How do you hold on to a surface that is partly greasy and partly charged? Our target, a DUF2384 domain-containing protein from Marinomonas, presents helices on which aromatic and aliphatic side chains lie beside lysine, arginine and glutamate. A binder must cover the former without stranding the latter.

Here is the target: MTNETAPYLKAITFCISWLADQASDEKWALSDEEVCQLLGGAPLSSWHEWKKMAKDKKQFELNQDVIDRLILLLKIHESIAMSAPSGAIYDFFKRPINHPTFEGKSAKESLLLDNSMDNLNRIMLFFRSRIF

And here is our starting 94-residue minibinder: SVEEMIKEFEKMLEELENAIEEVRKKPIEEVKRDYKIIFQLLDEAIELIKEIDKIEKENPDASEEEKERLNNIKDKLQDIIIKVIQVMKKLDKQ

In silico complex, binder last:
């Protein structure tokens, strides 16, 4: 059964706009191709269209996998922002994680090498565990 | 029953709406000290949307009124997610 609430996917617009801004060189420094990787191998043309529609405040459908990834990326940011010094929140995404499991890789490097949902969750949970 | 579940979802939605509005009224410095609540509100809104999606799939014969109430709850939960993102963006700038 198709989801008949598609016209009400308002949150997606804000998540796309947030990610587009978060990818800037001053923040996470992700190319459009790298953003597409994090979104599960989304086509580059789709990412450009989603950004345009979000900028125009249009609502649009995304498959559930992309939605889940947007939410996890937002949660990763939150987890870092709560655990890092305020002046270093973007740097912490790009800085090597101090734990042997990550083999000297940053969150950015780890996620670009392994964009699975399991790895997105692992990164989110690692930073969330450091808040206390 | 579907009606009982909808009433519980509406109660949970009201609690989330009240909580995010309390956060939005606070000076940004107070919210900064309790940033954990923003994380909890995001998690709860998302989990409730997932729970409602599950109930919709399990009850395809729900009345049109029940379907509309469930859709309205999900729509308002999306507003909460948007409000959380907006608060987060304010906190990031500090």
């Amino acid at each position: 059964m198709t989801n008949e609430t598609a016209p009400y996917l308002k949150a997606i617009t804000f998540c796309i706009s947030w990610l587009a801004d978060q990818a800037s060189d001053e923040k996470w420094a992700l190319s459009d191709e790298e953003v597409c990787q994090l979104l599960g191998g989304a086509p580059l043309s789709s990412w450009h269209e989603w950004k345009k529609m979000a900028k125009d405040k249009k609502q649009f459908e995304l498959n559930q996998d992309v939605i889940d990834r947007l939410i996890l990326l937002l949660k990763i940011h939150e987890s870092i922002a709560m655990s890092a010094p305020s002046g270093a929140i973007y740097d912490f995404f790009k800085r090597p994680i101090n734990h042997p499991t990550f083999e000297g890789k940053s969150a950015k490097e780890s996620l670009l090498l392994d964009n699975s949902m399991d790895n997105l969750n692992r990164i989110m949970l690692f930073f969330r565990s450091r808040i206390f | 029953s579907v009606e009982e579940m909808i009433k519980e979802f509406e109660k949970m939605l009201e609690e989330l709406e009240n909580a995010i509005e309390e956060v939005r009224k606070k000076p940004i410095e107070e919210v900064k000290r309790d940033y954990k609540i923003i994380f909890q509100l995001l998690d709860e809104a998302i989990e409730l949307i997932k729970e409602i999606d599950k109930i919709e799939k399990e009850n395809p014969d729900a009345s049109e009124e029940e379907k509309e109430r469930l859709n309205n709850i999900k729509d308002k939960l999306q507003d909460i997610i948007i409000k959380v993102i907006q608060v987060m963006k304010k906190l990031d700038k500090q």

The binder meets the site with its second and third helices. We compare each mutant with the incumbent, the best design so far. Every structure and outcome you will meet is a computed prediction, and nothing has been measured in an assay.

## Mutant 1

We begin with Tyr35 to Arg, Asp79 to Glu and Asp92 to Tyr. Tyr35 rests on target Ala81 and Met82, Asp79 pairs with target Lys10, and Asp92 hydrogen-bonds to target His77. When these are introduced, predicted binding is greatly weakened. No reliable pose emerges, so we cannot tell which replacement is responsible.

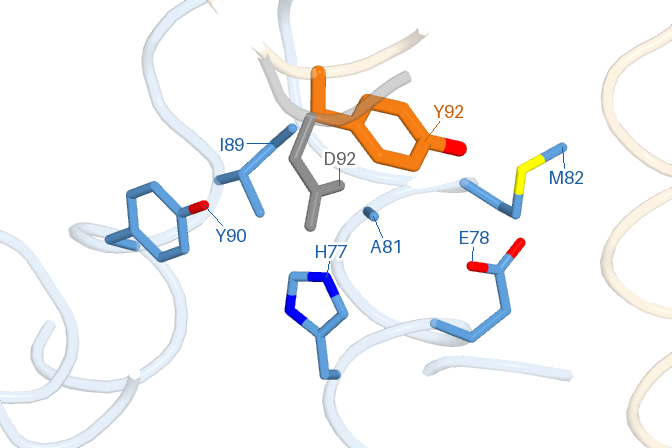
Asp92 to Tyr near target His77 and Ile89, with old side chains gray, new ones orange and target residues blue. Throughout, dashed lines are the polar contacts of just the one model drawn; only those that persist from model to model count as bonds in the text.

## Mutant 2

Next come Leu42 to Ile, Asp43 to Gln and Gln78 to Met. Leu42 touches target Leu74, Asp43 forms salt bridges with target Lys75 and Arg128, and Gln78 hydrogen-bonds to the target backbone at Lys10 and Ala11. With these, the binder is predicted to grip far worse. Its placement is uncertain; removing the charge at 43 is one plausible cause.

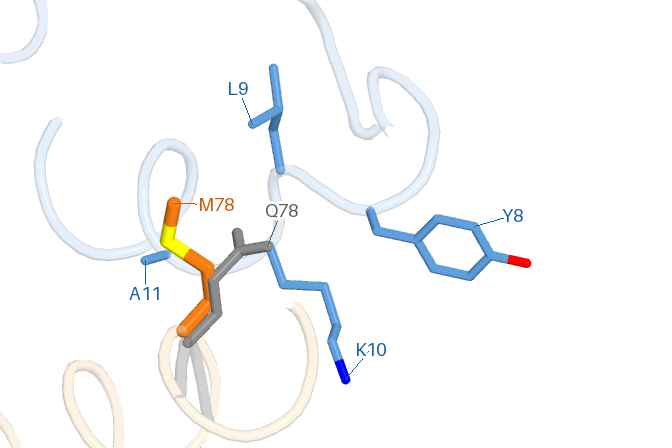
Gln78 to Met, overlaid on the earlier pose, with target Tyr8, Lys10 and Ala11.

## Mutant 3

Now take Phe39 to Ala, Gln78 to Tyr and Asp79 to Glu. Phe39 lies against target Glu78, Ser79, Met82 and Arg128, while Gln78 and Asp79 engage the stretch around target Lys10. Introducing these raises predicted binding, and all three enter the incumbent.

Ala39 keeps target Glu78 and Met82, and Tyr78 covers target Pro7, Tyr8 and Ala11. Binder Glu79 and Asp75 now touch that proline and no longer pair with target Lys10. Perhaps a ring suits this nonpolar patch while alanine eases crowding.

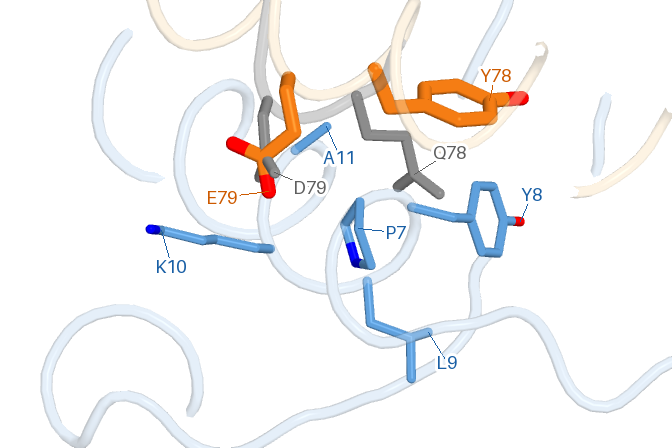
Gln78 to Tyr and Asp79 to Glu, with target Pro7, Tyr8, Lys10 and Ala11.

## Mutant 4

Consider Leu42 to Gln and Asp75 to Glu. Leu42 grazes target Leu74, Lys75 and Glu78; Asp75 touches target Pro7. Predicted binding after these replacements is sharply reduced. There is no dependable pose, though a polar amide may be a poor substitute for a partly buried leucine.

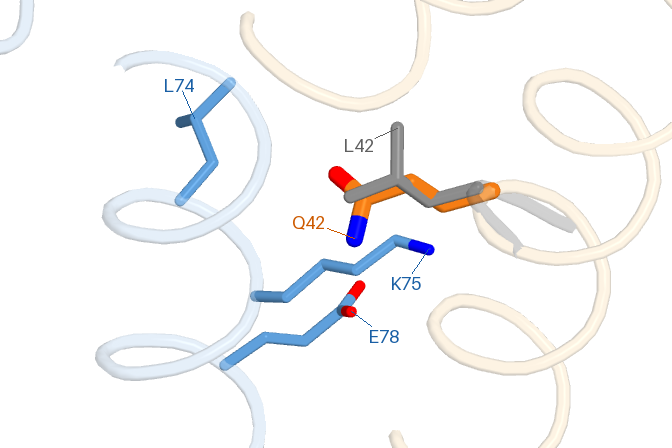
Leu42 to Gln, overlaid on the earlier pose, with target Leu74, Lys75 and Glu78.

## Mutant 5

Here Ala39 to Phe and Tyr78 to Gln restore the starting residues. Ala39 touches target Glu78 and Met82, and Tyr78 the target's Pro7 patch. Following these reversions, modelled binding falls steeply.

Phe39 reaches target Ser79 and Arg128 again, Gln78 hydrogen-bonds to the target backbone, and binder Glu79 pairs with target Lys10. Since Glu79 is still present, the earlier gain probably depends on Ala39, Tyr78 or both.

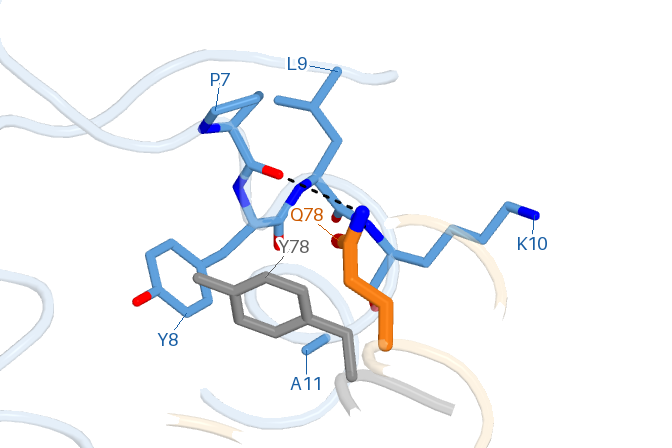
Tyr78 to Gln, with target Pro7, Tyr8, Leu9 and Lys10.

## Mutant 6

We turn to Lys36 to Met and Asp92 to Met. Lys36 brushes target Met82 and Phe132, and Asp92 bonds to target His77. The bottom line is much poorer predicted binding. The pose is unresolved, but methionine would be a poor hydrogen-bond partner for that histidine.

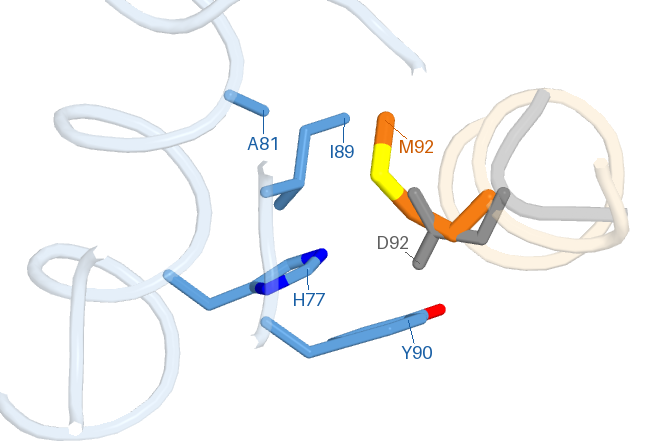
Asp92 to Met, with target His77, Ala81 and Ile89.

## Mutant 7

Try Tyr78 to Ile and Asp92 to Glu, at the residues meeting the target's Pro7 patch and His77, respectively. When they enter the incumbent, computed binding is severely weakened. No convincing complex forms. Isoleucine lacks the ring's flat face and glutamate reaches farther than aspartate; either could matter.

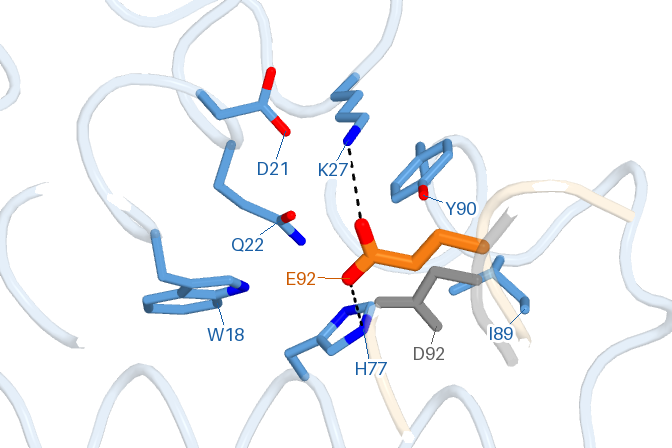
Asp92 to Glu, with target Trp18, His77 and Ile89.

## Mutant 8

Next are Ala39 to Arg and Asp43 to Thr. Ala39 touches target Glu78 and Met82; Asp43 lies near that glutamate while pairing with target Lys75 and Arg128. With these, the modelled grip is far worse. We have no trustworthy pose, but adding a cation and removing an anion beside basic target residues looks unfavorable.

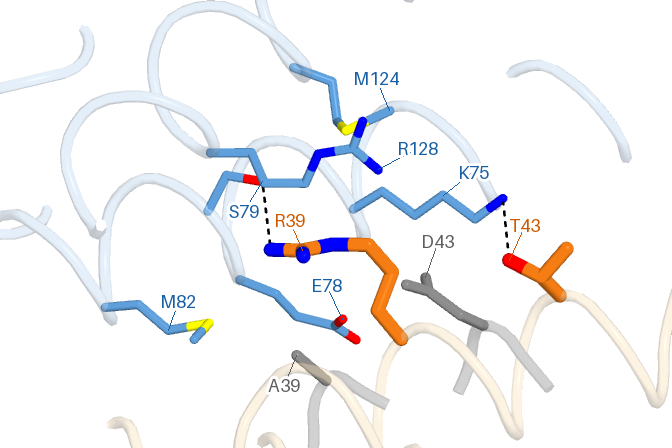
Ala39 to Arg and Asp43 to Thr, with target Lys75, Glu78 and Arg128.

## Mutant 9

This mutant combines Lys36 to Leu, Ala39 to His and Asp75 to His. The old residues skim target Met82 and Phe132, touch target Glu78 and Met82, and touch target Pro7, respectively. Introducing them lowers predicted binding drastically.

The binder sits differently: Leu36 has no stable partner, His39 grazes target Ala6, Pro7 and Lys10, and His75 meets target Ala81. Bulk at 39 may disfavor the previous fit.

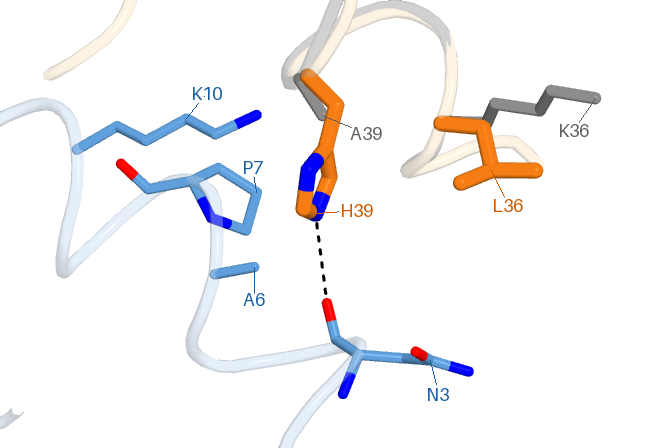
Ala39 to His and Lys36 to Leu, old binder overlaid on the mutant's pose, with target Ala6, Pro7 and Lys10.

## Mutant 10

Now we have Lys32 to Glu, Asp43 to Arg and Asp92 to His. Lys32 just reaches target Ser86, Asp43 pairs with target Lys75 and Arg128, and Asp92 bonds to target His77. Expected binding afterward is greatly reduced. No pose is credible, and repulsion between Arg43 and those basic residues is a reasonable suspect.

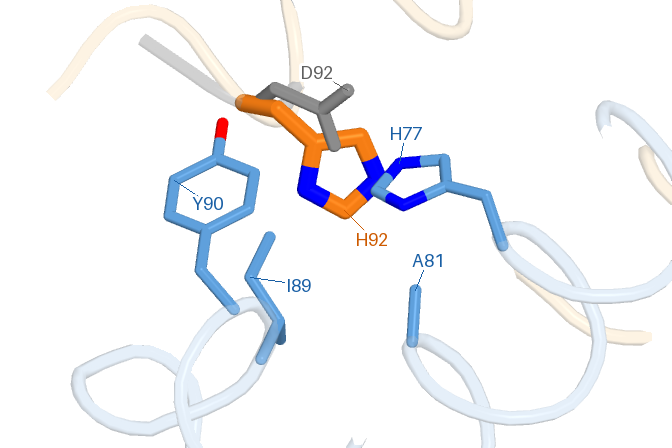
Asp92 to His, overlaid on the earlier pose, with target His77 and Ile89.

## Mutant 11

Asp75 to Glu and Glu79 to Asp swap two acids that both touch target Pro7. Following the swap, predicted binding is enhanced, and we carry both forward.

Glu75 stays on the proline while Asp79 only skims it. Elsewhere, binder Lys32 gains a hydrogen bond to the backbone of target Ala81, and binder Leu42 settles against target Lys75, suggesting a subtle reseating. Glu75 also appeared in mutant 4, which shifts suspicion there toward Gln42.

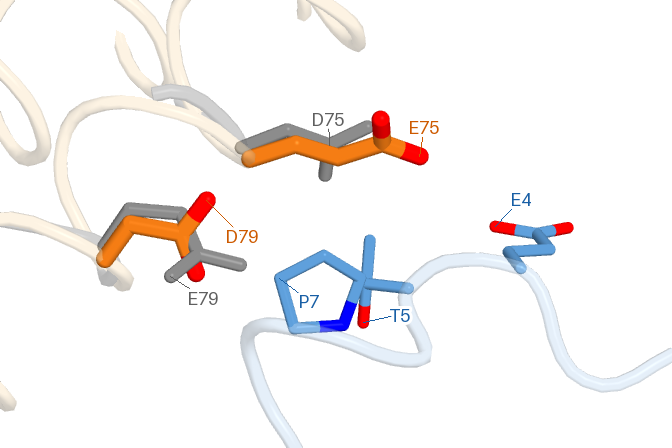
Asp75 to Glu and Glu79 to Asp, with target Glu4, Thr5 and Pro7.

## Mutant 12

Take Asp53 to Glu and Glu75 to Val. Asp53 has no lasting target contact, and Glu75 lies on target Pro7. The bottom line is improved predicted binding, so both join the incumbent.

Glu53 remains out of contact, and Val75 still meets the proline. Valine may suit that nonpolar ring better than a carboxylate does, though neither replacement is tested alone.

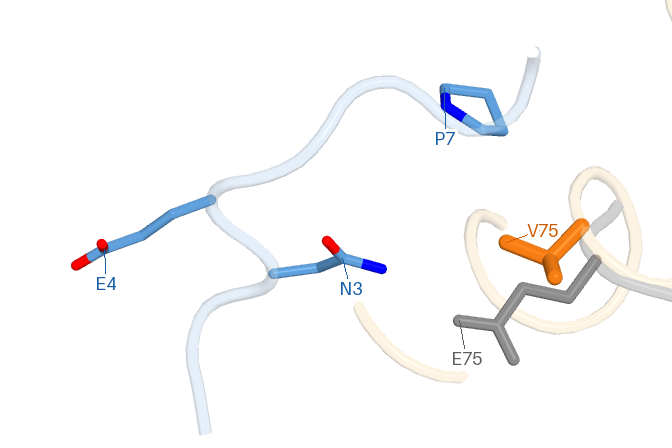
Glu75 to Val, with target Asn3, Glu4 and Pro7.

## Mutant 13

Next come Ile38 to Tyr and Asp43 to Tyr. Ile38 grazes target Glu78, and Asp43 pairs with target Lys75 and Arg128. When these are introduced, predicted binding is much weakened. The pose changes, and neither tyrosine finds a steady partner, as we might expect if those salt bridges help position the binder.

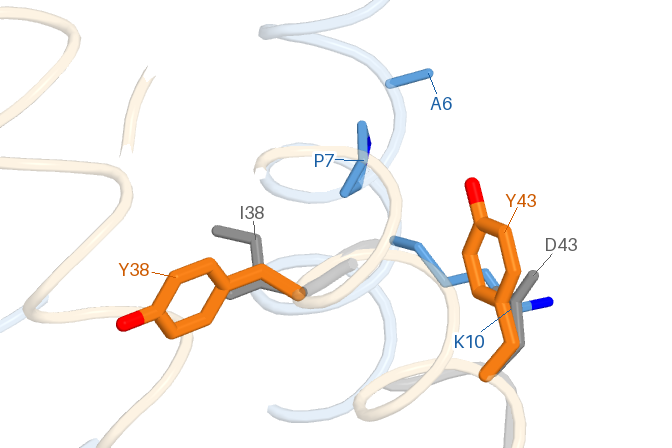
Asp43 to Tyr and Ile38 to Tyr, old binder overlaid on the mutant's pose, with target Ala6, Pro7 and Lys10.

## Mutant 14

Consider Tyr78 to Trp and Ile82 to Tyr. Tyr78 covers the target's Pro7 patch, and Ile82 touches target Lys10, Ala11 and Phe14. With both, the predicted grip is far worse. In an altered pose, Trp78 extends to target Ile67 while Tyr82 loses target Phe14. Together, the larger rings may overfill this space.

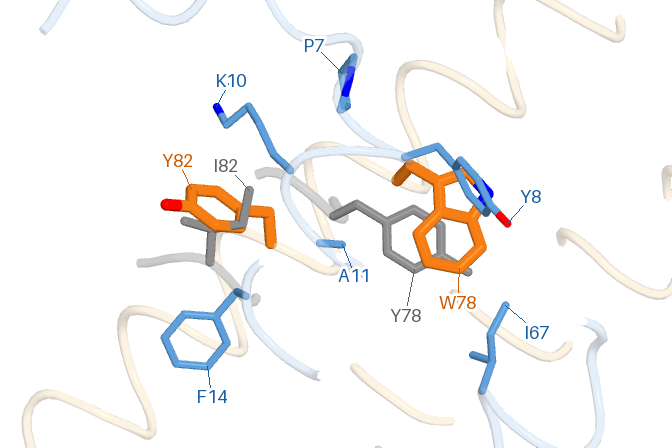
Tyr78 to Trp and Ile82 to Tyr, with target Pro7, Ala11, Phe14 and Ile67.

## Mutant 15

Here are Ala39 to Phe, Asn71 to Gln and Tyr78 to Gln, at residues touching the target's Glu78, Asn3 and Pro7 patch, respectively. Introducing them lowers computed binding steeply. No reliable pose remains. The echo of mutant 5 points toward the two reversions, without clearing Gln71.

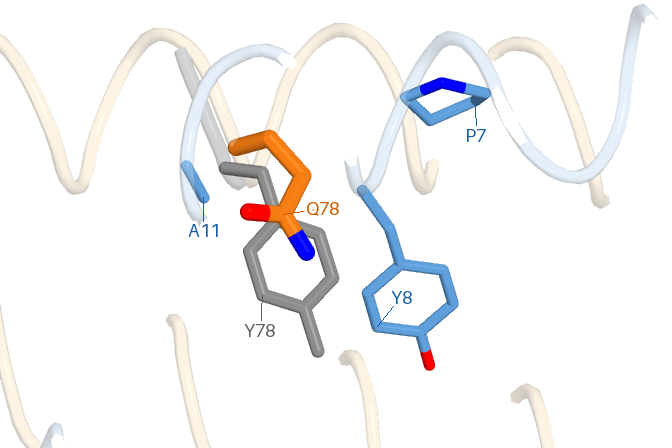
Tyr78 to Gln, with target Pro7, Tyr8 and Ala11.

## Mutant 16

Now try Lys36 to Leu and Ile85 to Met. Lys36 rests on target Met82 and Ile131, and Ile85 on target Phe14, Cys15 and Leu74. Predicted binding afterward is heavily reduced. Without a dependable pose we can only speculate that flexible methionine fills this hydrophobic spot less well.

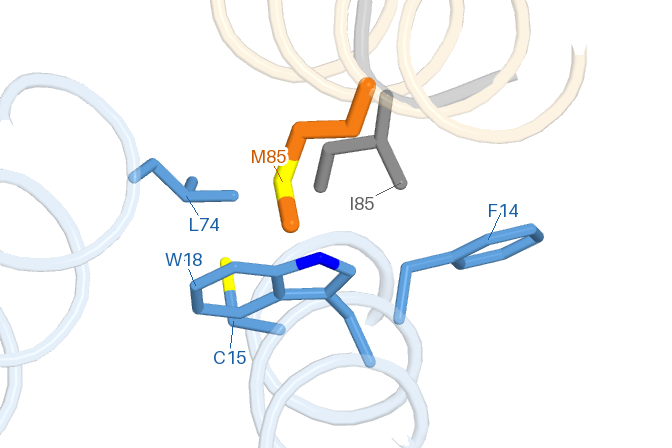
Ile85 to Met, overlaid on the earlier pose, with target Phe14, Cys15 and Leu74.

## Mutant 17

We move to Lys32 to Arg and Lys36 to Phe. Lys32 hydrogen-bonds to the target backbone at Ala81 and Ala84, and both lysines touch target Met82. Following these replacements, modelled binding is essentially unaltered, and the incumbent stays.

Arg32 bonds to the backbone of target Met82 and Ala84, and Phe36 keeps target Met82. Each apparently does much the same job as its predecessor.

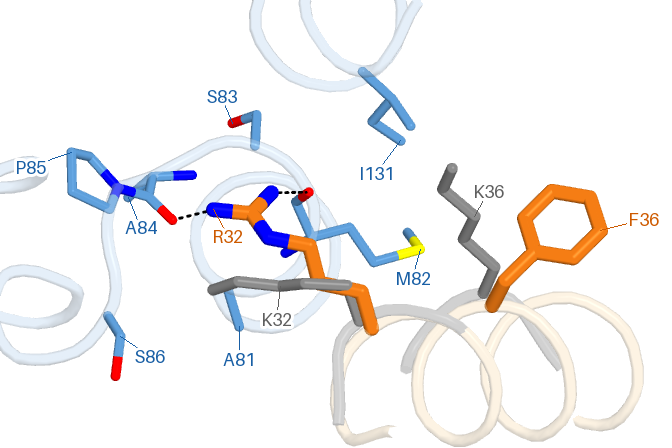
Lys32 to Arg and Lys36 to Phe, with target Ala81, Met82, Ala84 and Ile131.

## Mutant 18

Take Ile38 to Gln, Ile81 to Leu and Ile82 to Leu. Ile38 brushes target Glu78, Ile81 touches target Ile71, and Ile82 meets target Lys10, Ala11 and Phe14. The bottom line is far poorer predicted binding. The pose is uncertain; side-chain branching may matter, or Gln38 may disturb the binder's own packing.

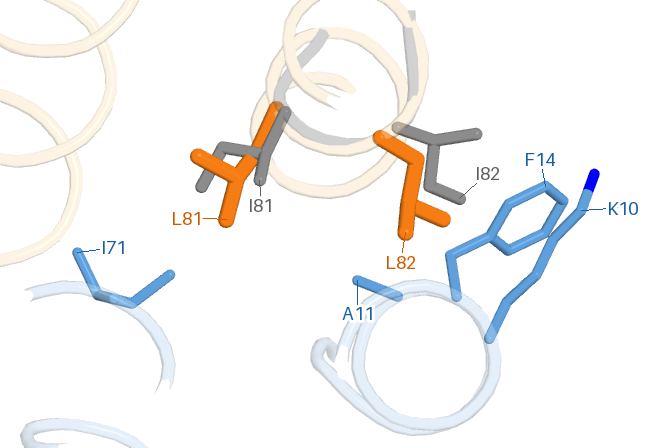
Ile82 to Leu and Ile81 to Leu, overlaid on the earlier pose, with target Ala11, Phe14 and Ile71.

## Mutant 19

Consider Lys36 to Arg and Glu64 to Thr. Lys36 lies on target Met82 and Ile131, while Glu64 has no steady partner there. When both are introduced, predicted binding is left about the same, and we keep the incumbent. Arg36 preserves the contacts, probably through its similar aliphatic stem, and Thr64 makes no lasting contact.

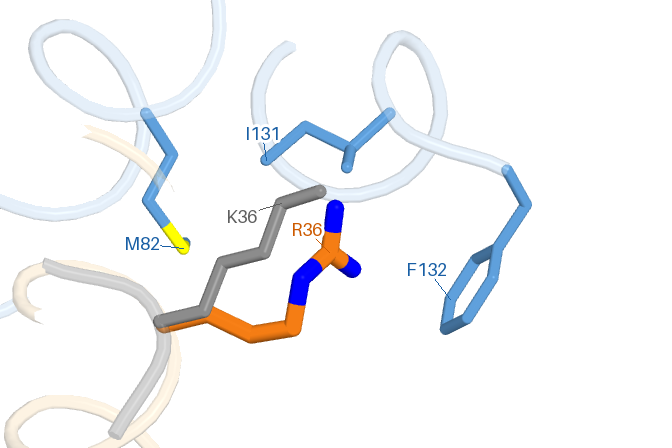
Lys36 to Arg, with target Met82, Ile131 and Phe132.

## Where we arrive

The best design is mutant 12: SVEEMIKEFEKMLEELENAIEEVRKKPIEEVKRDYKIIAQLLDEAIELIKEIEKIEKENPDASEEEKERLNNIKVKLYDIIIKVIQVMKKLDKQ

It differs from the start by Phe39 to Ala, Asp53 to Glu, Asp75 to Val and Gln78 to Tyr. It is predicted to bind far better, with a confidently modelled interface.

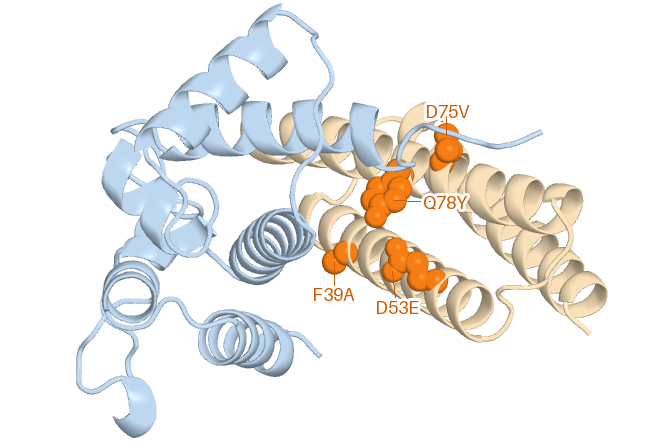
The final complex, target pale blue and binder pale orange, with side chains that differ from the start as orange spheres.

So what does this target want? Because replacements came in groups, our answers are inferences. The predictions favor tyrosine at binder position 78 and valine at 75 around target Pro7, with a small residue at 39. They favor keeping the binder's hydrophobic Leu42, Ile81, Ile82 and Ile85; its Tyr35, Ile46 and Met88 also pack against the target, though these are little tested or untested.

For polar contacts, they favor aspartate at 43, facing target Lys75 and Arg128, and at 92, facing target His77. Position 32 accepts lysine or arginine as a donor to the target backbone. Position 36 accepts lysine, arginine or, alongside Arg32, phenylalanine, whereas leucine and methionine appear there only in mutants that fare poorly.

The predictions argue against bulk at 39, against enlarging 78 and 82 together, and against replacing the aspartates at 43 and 92.